The target was primosomal replication protein N from Burkholderiaceae.

Target sequence: MDSRAGPVVEPRLAESGFDPVNQVRLTGELVGKETLRYTPAGIPILDARLAHRCEVTQAGHRRQVEFDIALSFSGPLAQRADGLRLGQAIDAIGFLAPRRRQSKSLTLHVTRYAAIDPASHEPNSN

Starting nanobody (both chains numbered sequentially): DVQLVESGGGLVQPGGSLRLSCAASESISSIHAIAWYRQGPGEQRELVAVILSGGSTDYADSVKGRFTISRDNAKNMVYLLMSNLRPEDTAVYYCNRARPGPWGQGTQVTVSS

Here is the predicted structure of the unmutated complex.
Amino acid sequence: MDSRAGPVVEPRLAESGFDPVNQVRLTGELVGKETLRYTPAGIPILDARLAHRCEVTQAGHRRQVEFDIALSFSGPLAQRADGLRLGQAIDAIGFLAPRRRQSKSLTLHVTRYAAIDPASHEPNSN
Amino acid sequence: DVQLVESGGGLVQPGGSLRLSCAASESISSIHAIAWYRQGPGEQRELVAVILSGGSTDYADSVKGRFTISRDNAKNMVYLLMSNLRPEDTAVYYCNRARPGPWGQGTQVTVSS
């Protein structure tokens, strides 16, 4: 009996192994918010800062991760985000980019976010 | 884990000043963000001031211009200087890493009219 290769799966047209992805989701507290500003083209920009803390498992070991990162909101999203208060917990999705072409600092350019209610059903810090 | 202990609260007249202290059990230079929160009677806890490891600060609108957060890395201390105090500043004040809980005992500030 001849052994055949595994299940017949129509491979997606291979885009030669690498489709670039740049999507990041972070939760945290808003720990900085600048004044809403506008580009010369009139696009609203809000610069802010997110403090993130979590515990992850890496190679079977728990690791504490804690950092702050710059956020940038653009367009109608910036106008909505301008209403956020300092200390607001948010769940943000966006892409990372350097602040400037040669900068070591990264900014999360937020494309979606939701305010997280400080709900009572998650008291489990520590 | 780093422990942060609040002190310096008390009774003060409206318009007065008070400085709160936050003593850390370890070097604060490794802590990315430290904040003061407060919780008034029957209210939710709110962040009032934050200082980042790089020295940047920010404040809630309700206290901007009246409160100043600062840090002294050599002493492992963070301070909150409160000026022009108002009765609505009456609260238990907490120093914490900029994250929800766990919370310490806090320090009571009472501004009597």
């Amino acid at each position: 009996m001849d052994s055949r290769a595994g299940p017949v799966v129509e491979p997606r047209l291979a885009e030669s192994g690498f489709d670039p992805v740049n999507q990041v989701r972070l939760t945290g507290e808003l720990v900085g918010k600048e004044t809403l500003r506008y580009t010369p083209a009139g696009i609203p920009i809000l610069d802010a800062r997110l403090a993130h803390r979590c515990e992850v498992t890496q190679a079977g070991h728990r690791r504490q991760v804690e950092f702050d990162i710059a956020l940038s909101f653009s367009g109608p999203l910036a106008q909505r985000a301008d209403g956020l208060r300092l200390g607001q917990a948010i769940d943000a999705i966006g892409f990372l980019a350097p602040r400037r072409r040669q900068s070591k600092s990264l900014t999360l350019h937020v494309t979606r976010y939701a305010a997280i209610d400080p709900a009572s059903h998650e008291p489990n810090s520590n | 884990d780093v422990q942060l202990v609040e002190s310096g609260g008390g009774l003060v007249q409206p318009g007065g000043s008070l400085r709160l202290s936050c003593a850390a059990s370890e070097s604060i230079s490794s802590i990315h963000a430290i904040a003061w929160y407060r919780q008034g009677p029957g209210e939710q806890r709110e962040l009032v001031a934050v200082i980042l490891s790089g020295g940047s600060t920010d404040y809630a609108d309700s206290v901007k211009g009246r409160f100043t957060i600062s840090r002294d890395n050599a002493k492992n201390m963070v301070y909150l200087l409160m000026s022009n105090l108002r009765p609505e500043d009456t609260a238990v004040y907490y120093c914490n890493r900029a994250r929800p809980g766990p919370w310490g005992q806090g320090t009571q500030v009472t501004v009597s009219s």

All structures and outcomes here were computed by prediction, and none was measured in an assay.

The first design carried A98K, and its complex with the target was predicted to be far weaker than the starting one. In CDR3, A98 had only grazed target E29, V31 and A51. With lysine the nanobody could not be placed reliably, which suggested that a long, charged side chain fitted poorly there.

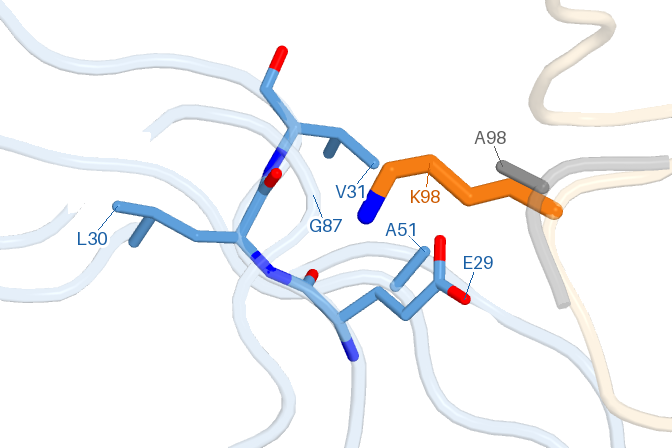
A98K, laid onto the earlier pose, near target E29, V31 and A51, with the old side chain gray, the new one orange and target residues blue. Only one of the repeated predictions is pictured each time, with dashes for its possible hydrogen bonds; some don't hold up in repeat predictions, and the text doesn't count them.

With L52P in CDR2, predicted binding suffered badly. L52 had rested against target R49, and the variant gave no dependable pose. Proline may have both shortened that contact and distorted the CDR2 backbone.

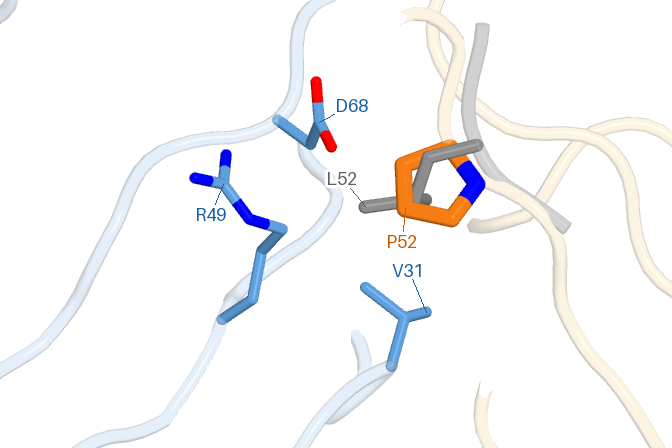
L52P with target V31, R49 and D68.

For V50I, the model reported severely impaired binding. V50 in CDR2 had sat against target V31, and isoleucine left the binding mode uncertain. Since the edit added just one carbon and kept the hydrophobic character, space there was probably tight.

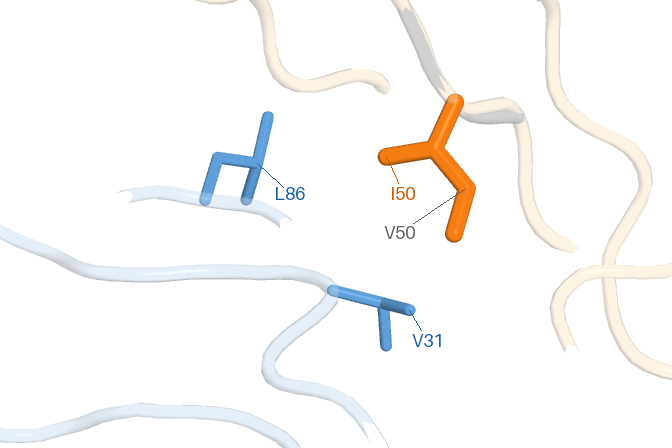
V50I, laid onto the earlier pose, with target V31 and L86.

For the binder carrying H32R, modelled association was heavily disfavored relative to the start. H32 in CDR1 had lain against target E66 and F67 and hydrogen-bonded to the E66 backbone. Arginine yielded no reliable complex despite the acidic neighbor, so the compact ring perhaps mattered more than a complementary charge.

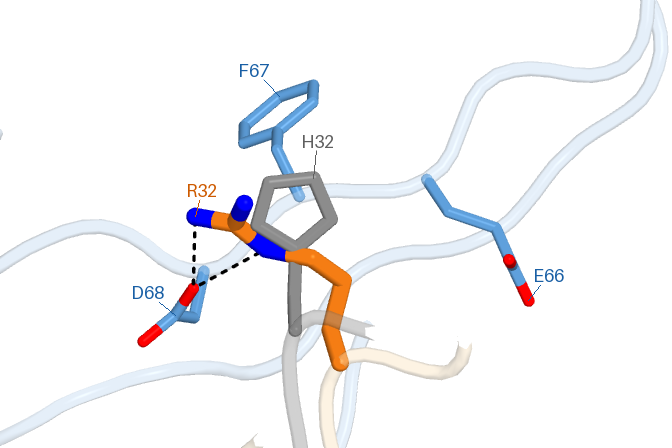
H32R with target E66, F67 and D68.

The V50W/D58Y/G101N variant was expected to bind far more weakly than the start. V50 had met target V31, D58 in CDR2 had touched target G32 and L86 and hydrogen-bonded to the K33 backbone, and G101 in CDR3 had brushed target S125. No trustworthy pose emerged. Crowding by tryptophan was plausible, but the edits could not be separated.

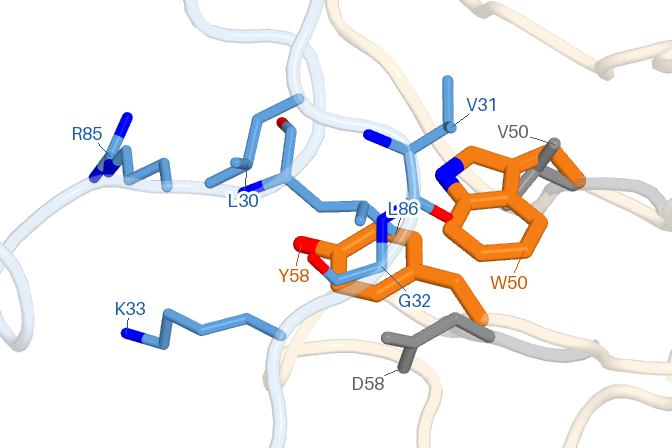
V50W and D58Y, laid onto the earlier pose, with target V31, G32, K33 and L86.

With V50E, the computed complex was much weaker than the starting one. Glutamate replaced a hydrophobic partner of target V31 with a longer, charged group, and the placement became unreliable. As with isoleucine, extra length may have hurt, here with the added cost of burying a charge.

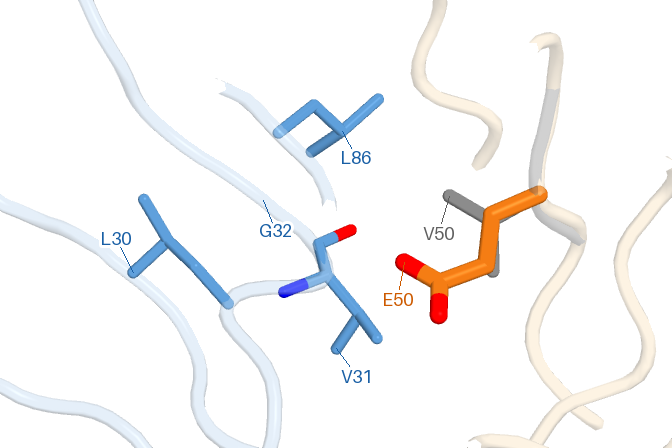
V50E, laid onto the earlier pose, with target L30, V31, G32 and L86.

With P102K in CDR3, predicted binding improved. P102 had skimmed target S125 and N126, while lysine made no lasting contact. However, the backbone of binder R99 gained a hydrogen bond to target R53, and binder P100 settled against target E29, suggesting an indirect effect through the loop. This became the best design so far.

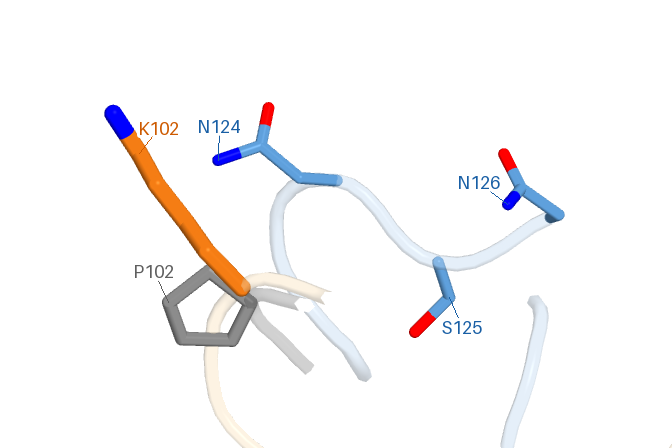
P102K with target N124, S125 and N126.

V50I was tried again, now alongside K102, and the model reported greatly impaired binding. Valine's contact with target V31 once more gave way to an uncertain pose, so the CDR3 edit had apparently made no room for isoleucine.

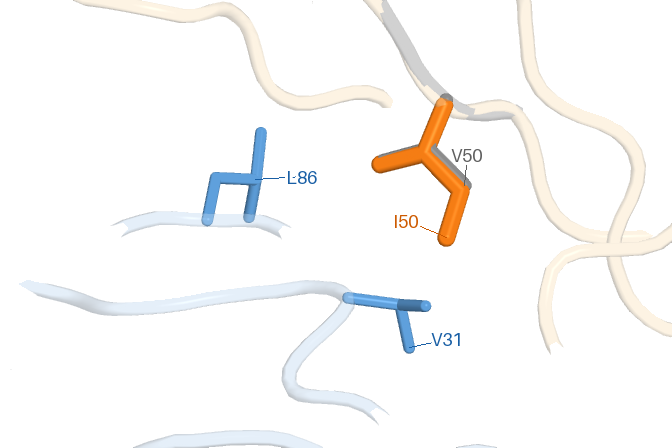
V50I in the K102 background, laid onto the earlier pose, with target V31 and L86.

For R97K/A98Y/P100Q, all in CDR3, predicted association was strongly disfavored relative to the best design so far. R97 had formed a salt bridge with target E66 while lying against the like-charged R53. A98 had lightly touched target E29, V31, A51 and E66, and P100 had contacted target E29 and bonded to R53 through its backbone. The variant had no credible pose, and no single edit could be blamed.

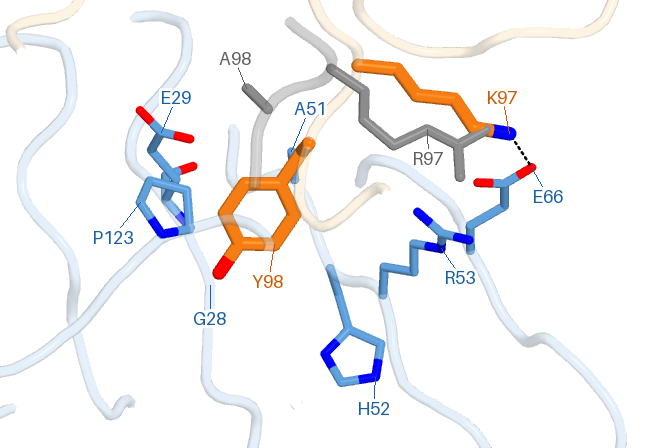
R97K and A98Y with target E29, A51, R53 and E66.

The D58N variant was expected to bind more strongly than the best design so far. Aspartate had hydrogen-bonded to the backbone of target K33 and touched G32 and L86. Asparagine kept G32 and bonded instead to the backbone of V31, while framework Y37 of the binder gained packing against target E29. A neutral amide, able to donate a hydrogen bond, may have suited this largely nonpolar patch better than a carboxylate. The edit was kept.

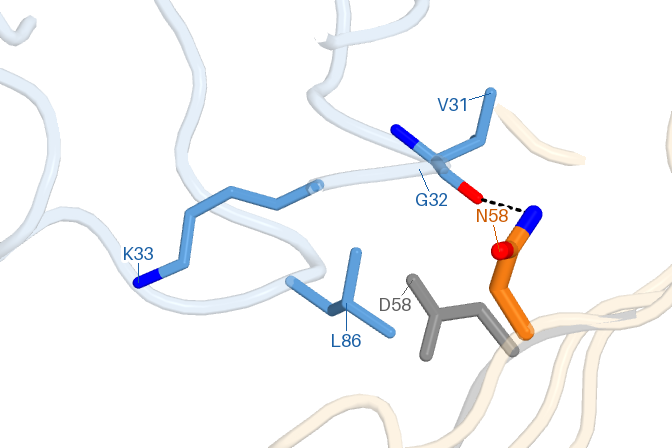
D58N with target V31, G32, K33 and L86.

With A98P/P100Y/G101R, the complex was predicted to be tighter than that of the best design so far. P98 nestled against target E29, V31 and A51, which alanine had only grazed. Y100 lay against target R53, whereas proline had met E29, and R101 found no steady partner. Binder N58 gained contact with target L86, although binder L52 lost target V31 and the R99 backbone lost its bond to R53. A snug proline and an aromatic ring beside arginine were both plausible benefits, but neither was isolated. All three edits were carried forward.

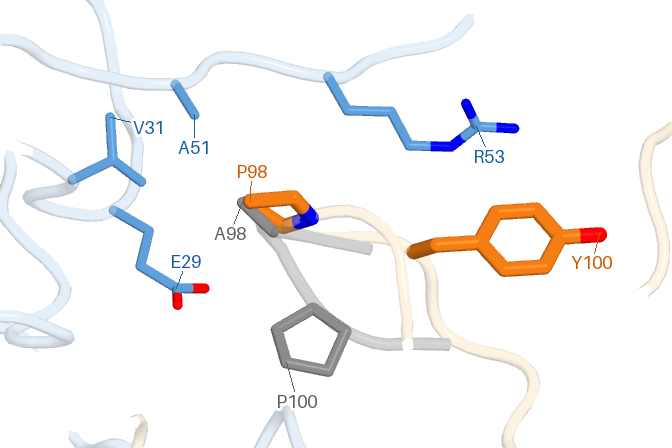
A98P and P100Y with target E29, V31, A51 and R53.

With R99T in CDR3, computed binding improved. R99 had lain against target G28, E29 and R53. Threonine kept G28, added A51, and hydrogen-bonded to R53 and, through its backbone, to E29. Replacing a positive charge beside R53 with a small hydrogen-bonding group probably helped. This became the best design so far.

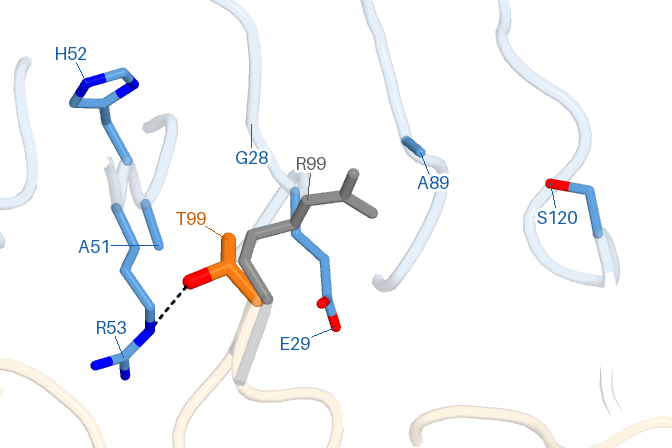
R99T with target G28, E29, A51 and R53.

For the reversion K102P, the model reported essentially unaltered binding. Neither residue held a steady target contact, and binder T99 merely traded target A51 for E29. The earlier advantage of lysine therefore seemed to depend on the surrounding sequence. K102 stayed.

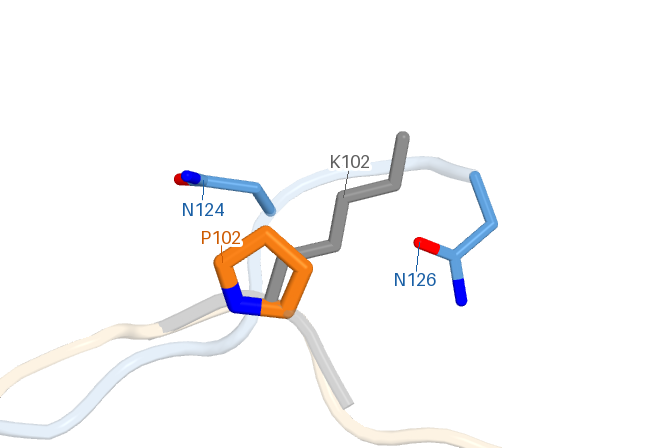
K102P with target N124 and N126.

For the binder carrying T99I, predicted association was disfavored relative to the best design so far. Isoleucine kept the backbone bond to target E29 and touched A51, H52 and R53, but lost G28 and the hydrogen bond to R53. Binder P98 also lost target A51, while binder Y100 gained hydrogen bonds to target R53 and E66. These apparently did not make up for threonine's hydroxyl and smaller size, and T99 was retained.

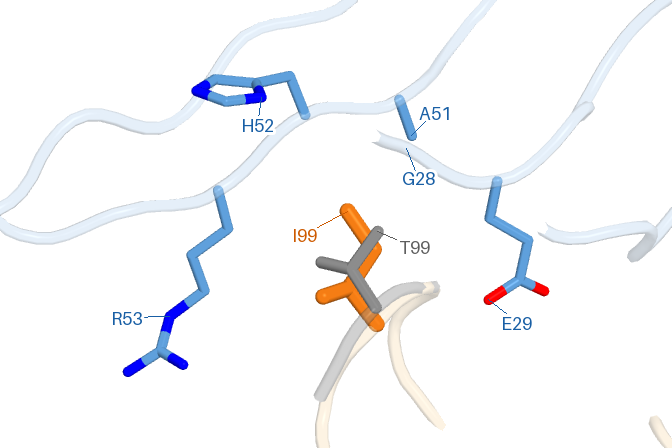
T99I with target G28, E29, A51, H52 and R53.

The A33V variant was expected to bind on par with the best design so far. A33 in CDR1 had had no steady partner. Valine reached target V31 and D68, but binder T99 lost target A51. The added contact brought no net gain, and alanine stayed.

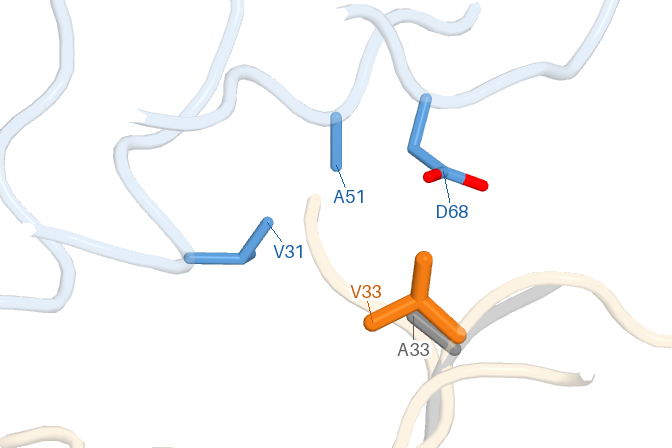
A33V with target V31, A51 and D68.

With N58Y/P98E/T99N, the modelled complex was far weaker than that of the best design so far. The edits replaced the binder's partners for target V31, G32 and L86 (N58), for E29, V31 and A51 (P98), and for G28, E29, A51 and R53 (T99), leaving no dependable pose. Glutamate beside target E29 may have been repelled, though any of the edits could have contributed.

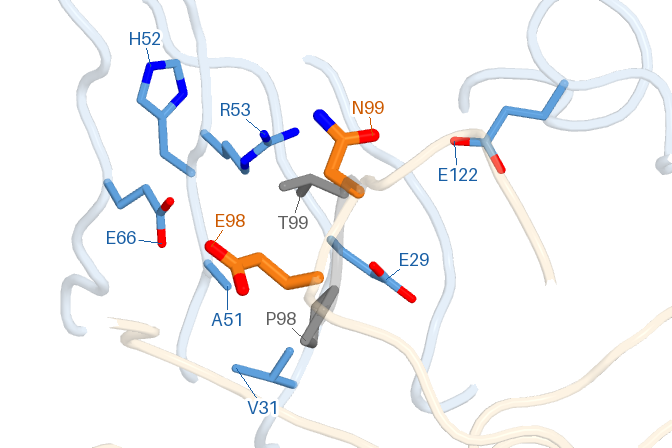
P98E and T99N with target E29, V31, A51 and R53.

With N58A, predicted binding was about the same. Alanine kept only target L86, giving up contact with V31 and G32 and the hydrogen bond to the V31 backbone, and binder T99 lost target A51. That bond thus seemed dispensable, and the earlier gain from D58N may have come mainly from removing the charge. N58 remained.

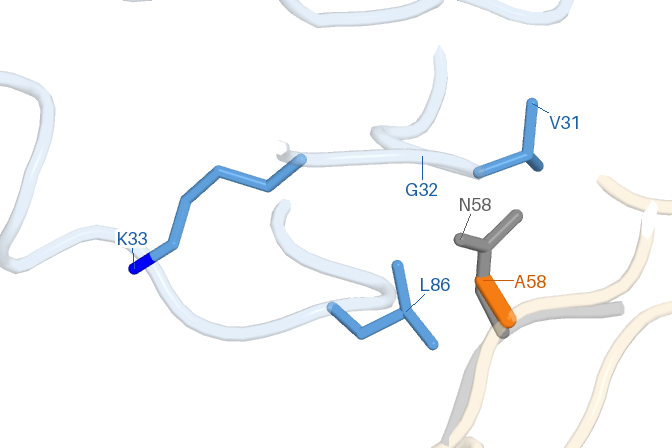
N58A with target V31, G32, K33 and L86.

For Y59S/R97L/P98R, the model reported severely impaired binding. Position 59 in CDR2 only brushed target L86 with either residue. L97 lost the salt bridge to target E66 and found no replacement. R98 touched target E29 and A51 and bonded to the A51 backbone, but lost V31. The pose shifted, binder Y37 no longer lay against target E29, and binder T99 lost both G28 and its backbone bond to E29. The missing salt bridge and the bulk at 98 were likely causes, though they were not tested apart.

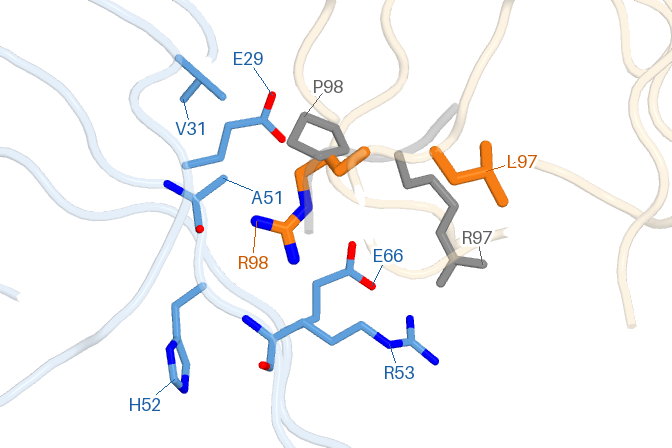
R97L and P98R with target E29, V31, A51, R53 and E66.

The best design overall carried D58N/A98P/R99T/P100Y/G101R/P102K. It had a confidently modelled interface and was predicted to bind far better than the start.

Final sequence: DVQLVESGGGLVQPGGSLRLSCAASESISSIHAIAWYRQGPGEQRELVAVILSGGSTNYADSVKGRFTISRDNAKNMVYLLMSNLRPEDTAVYYCNRPTYRKWGQGTQVTVSS

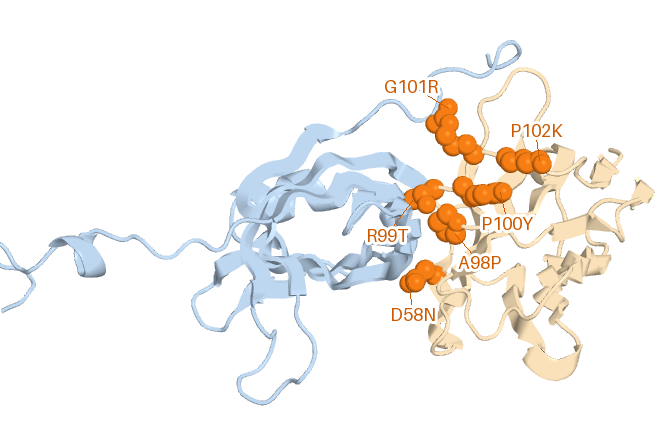
The final complex, with the target pale blue, the binder pale orange and side chains that differ from the start as orange spheres.

The predictions favored a binder fitted closely to the target's strands around G28 to G32, R49 to R53 and E66 to F67. Around target V31, they favored compact, uncharged side chains: valine at binder 50, leucine at 52 (also reaching target R49), asparagine or alanine at 58, and proline at 98, although proline was only introduced with other edits. Near target R53, they favored the small, hydrogen-bonding threonine at 99 over arginine or isoleucine, with Y100 alongside. Binder H32 lay against target E66 and F67, and binder R97 formed a salt bridge with E66. From the framework, Y37 hydrogen-bonded to target E29 and L47 covered target L86 and G87, though neither was varied.

The predictions argued against enlarging or charging position 50, placing long or bulky residues at 98, leaving a negative charge at 58, and introducing proline at 52 or arginine at 32. Designs that replaced R97 also fared badly, though always with other edits present. Positions 33 and 102 tolerated the edits tried in the final background, and extra contacts alone did not ensure better predicted binding.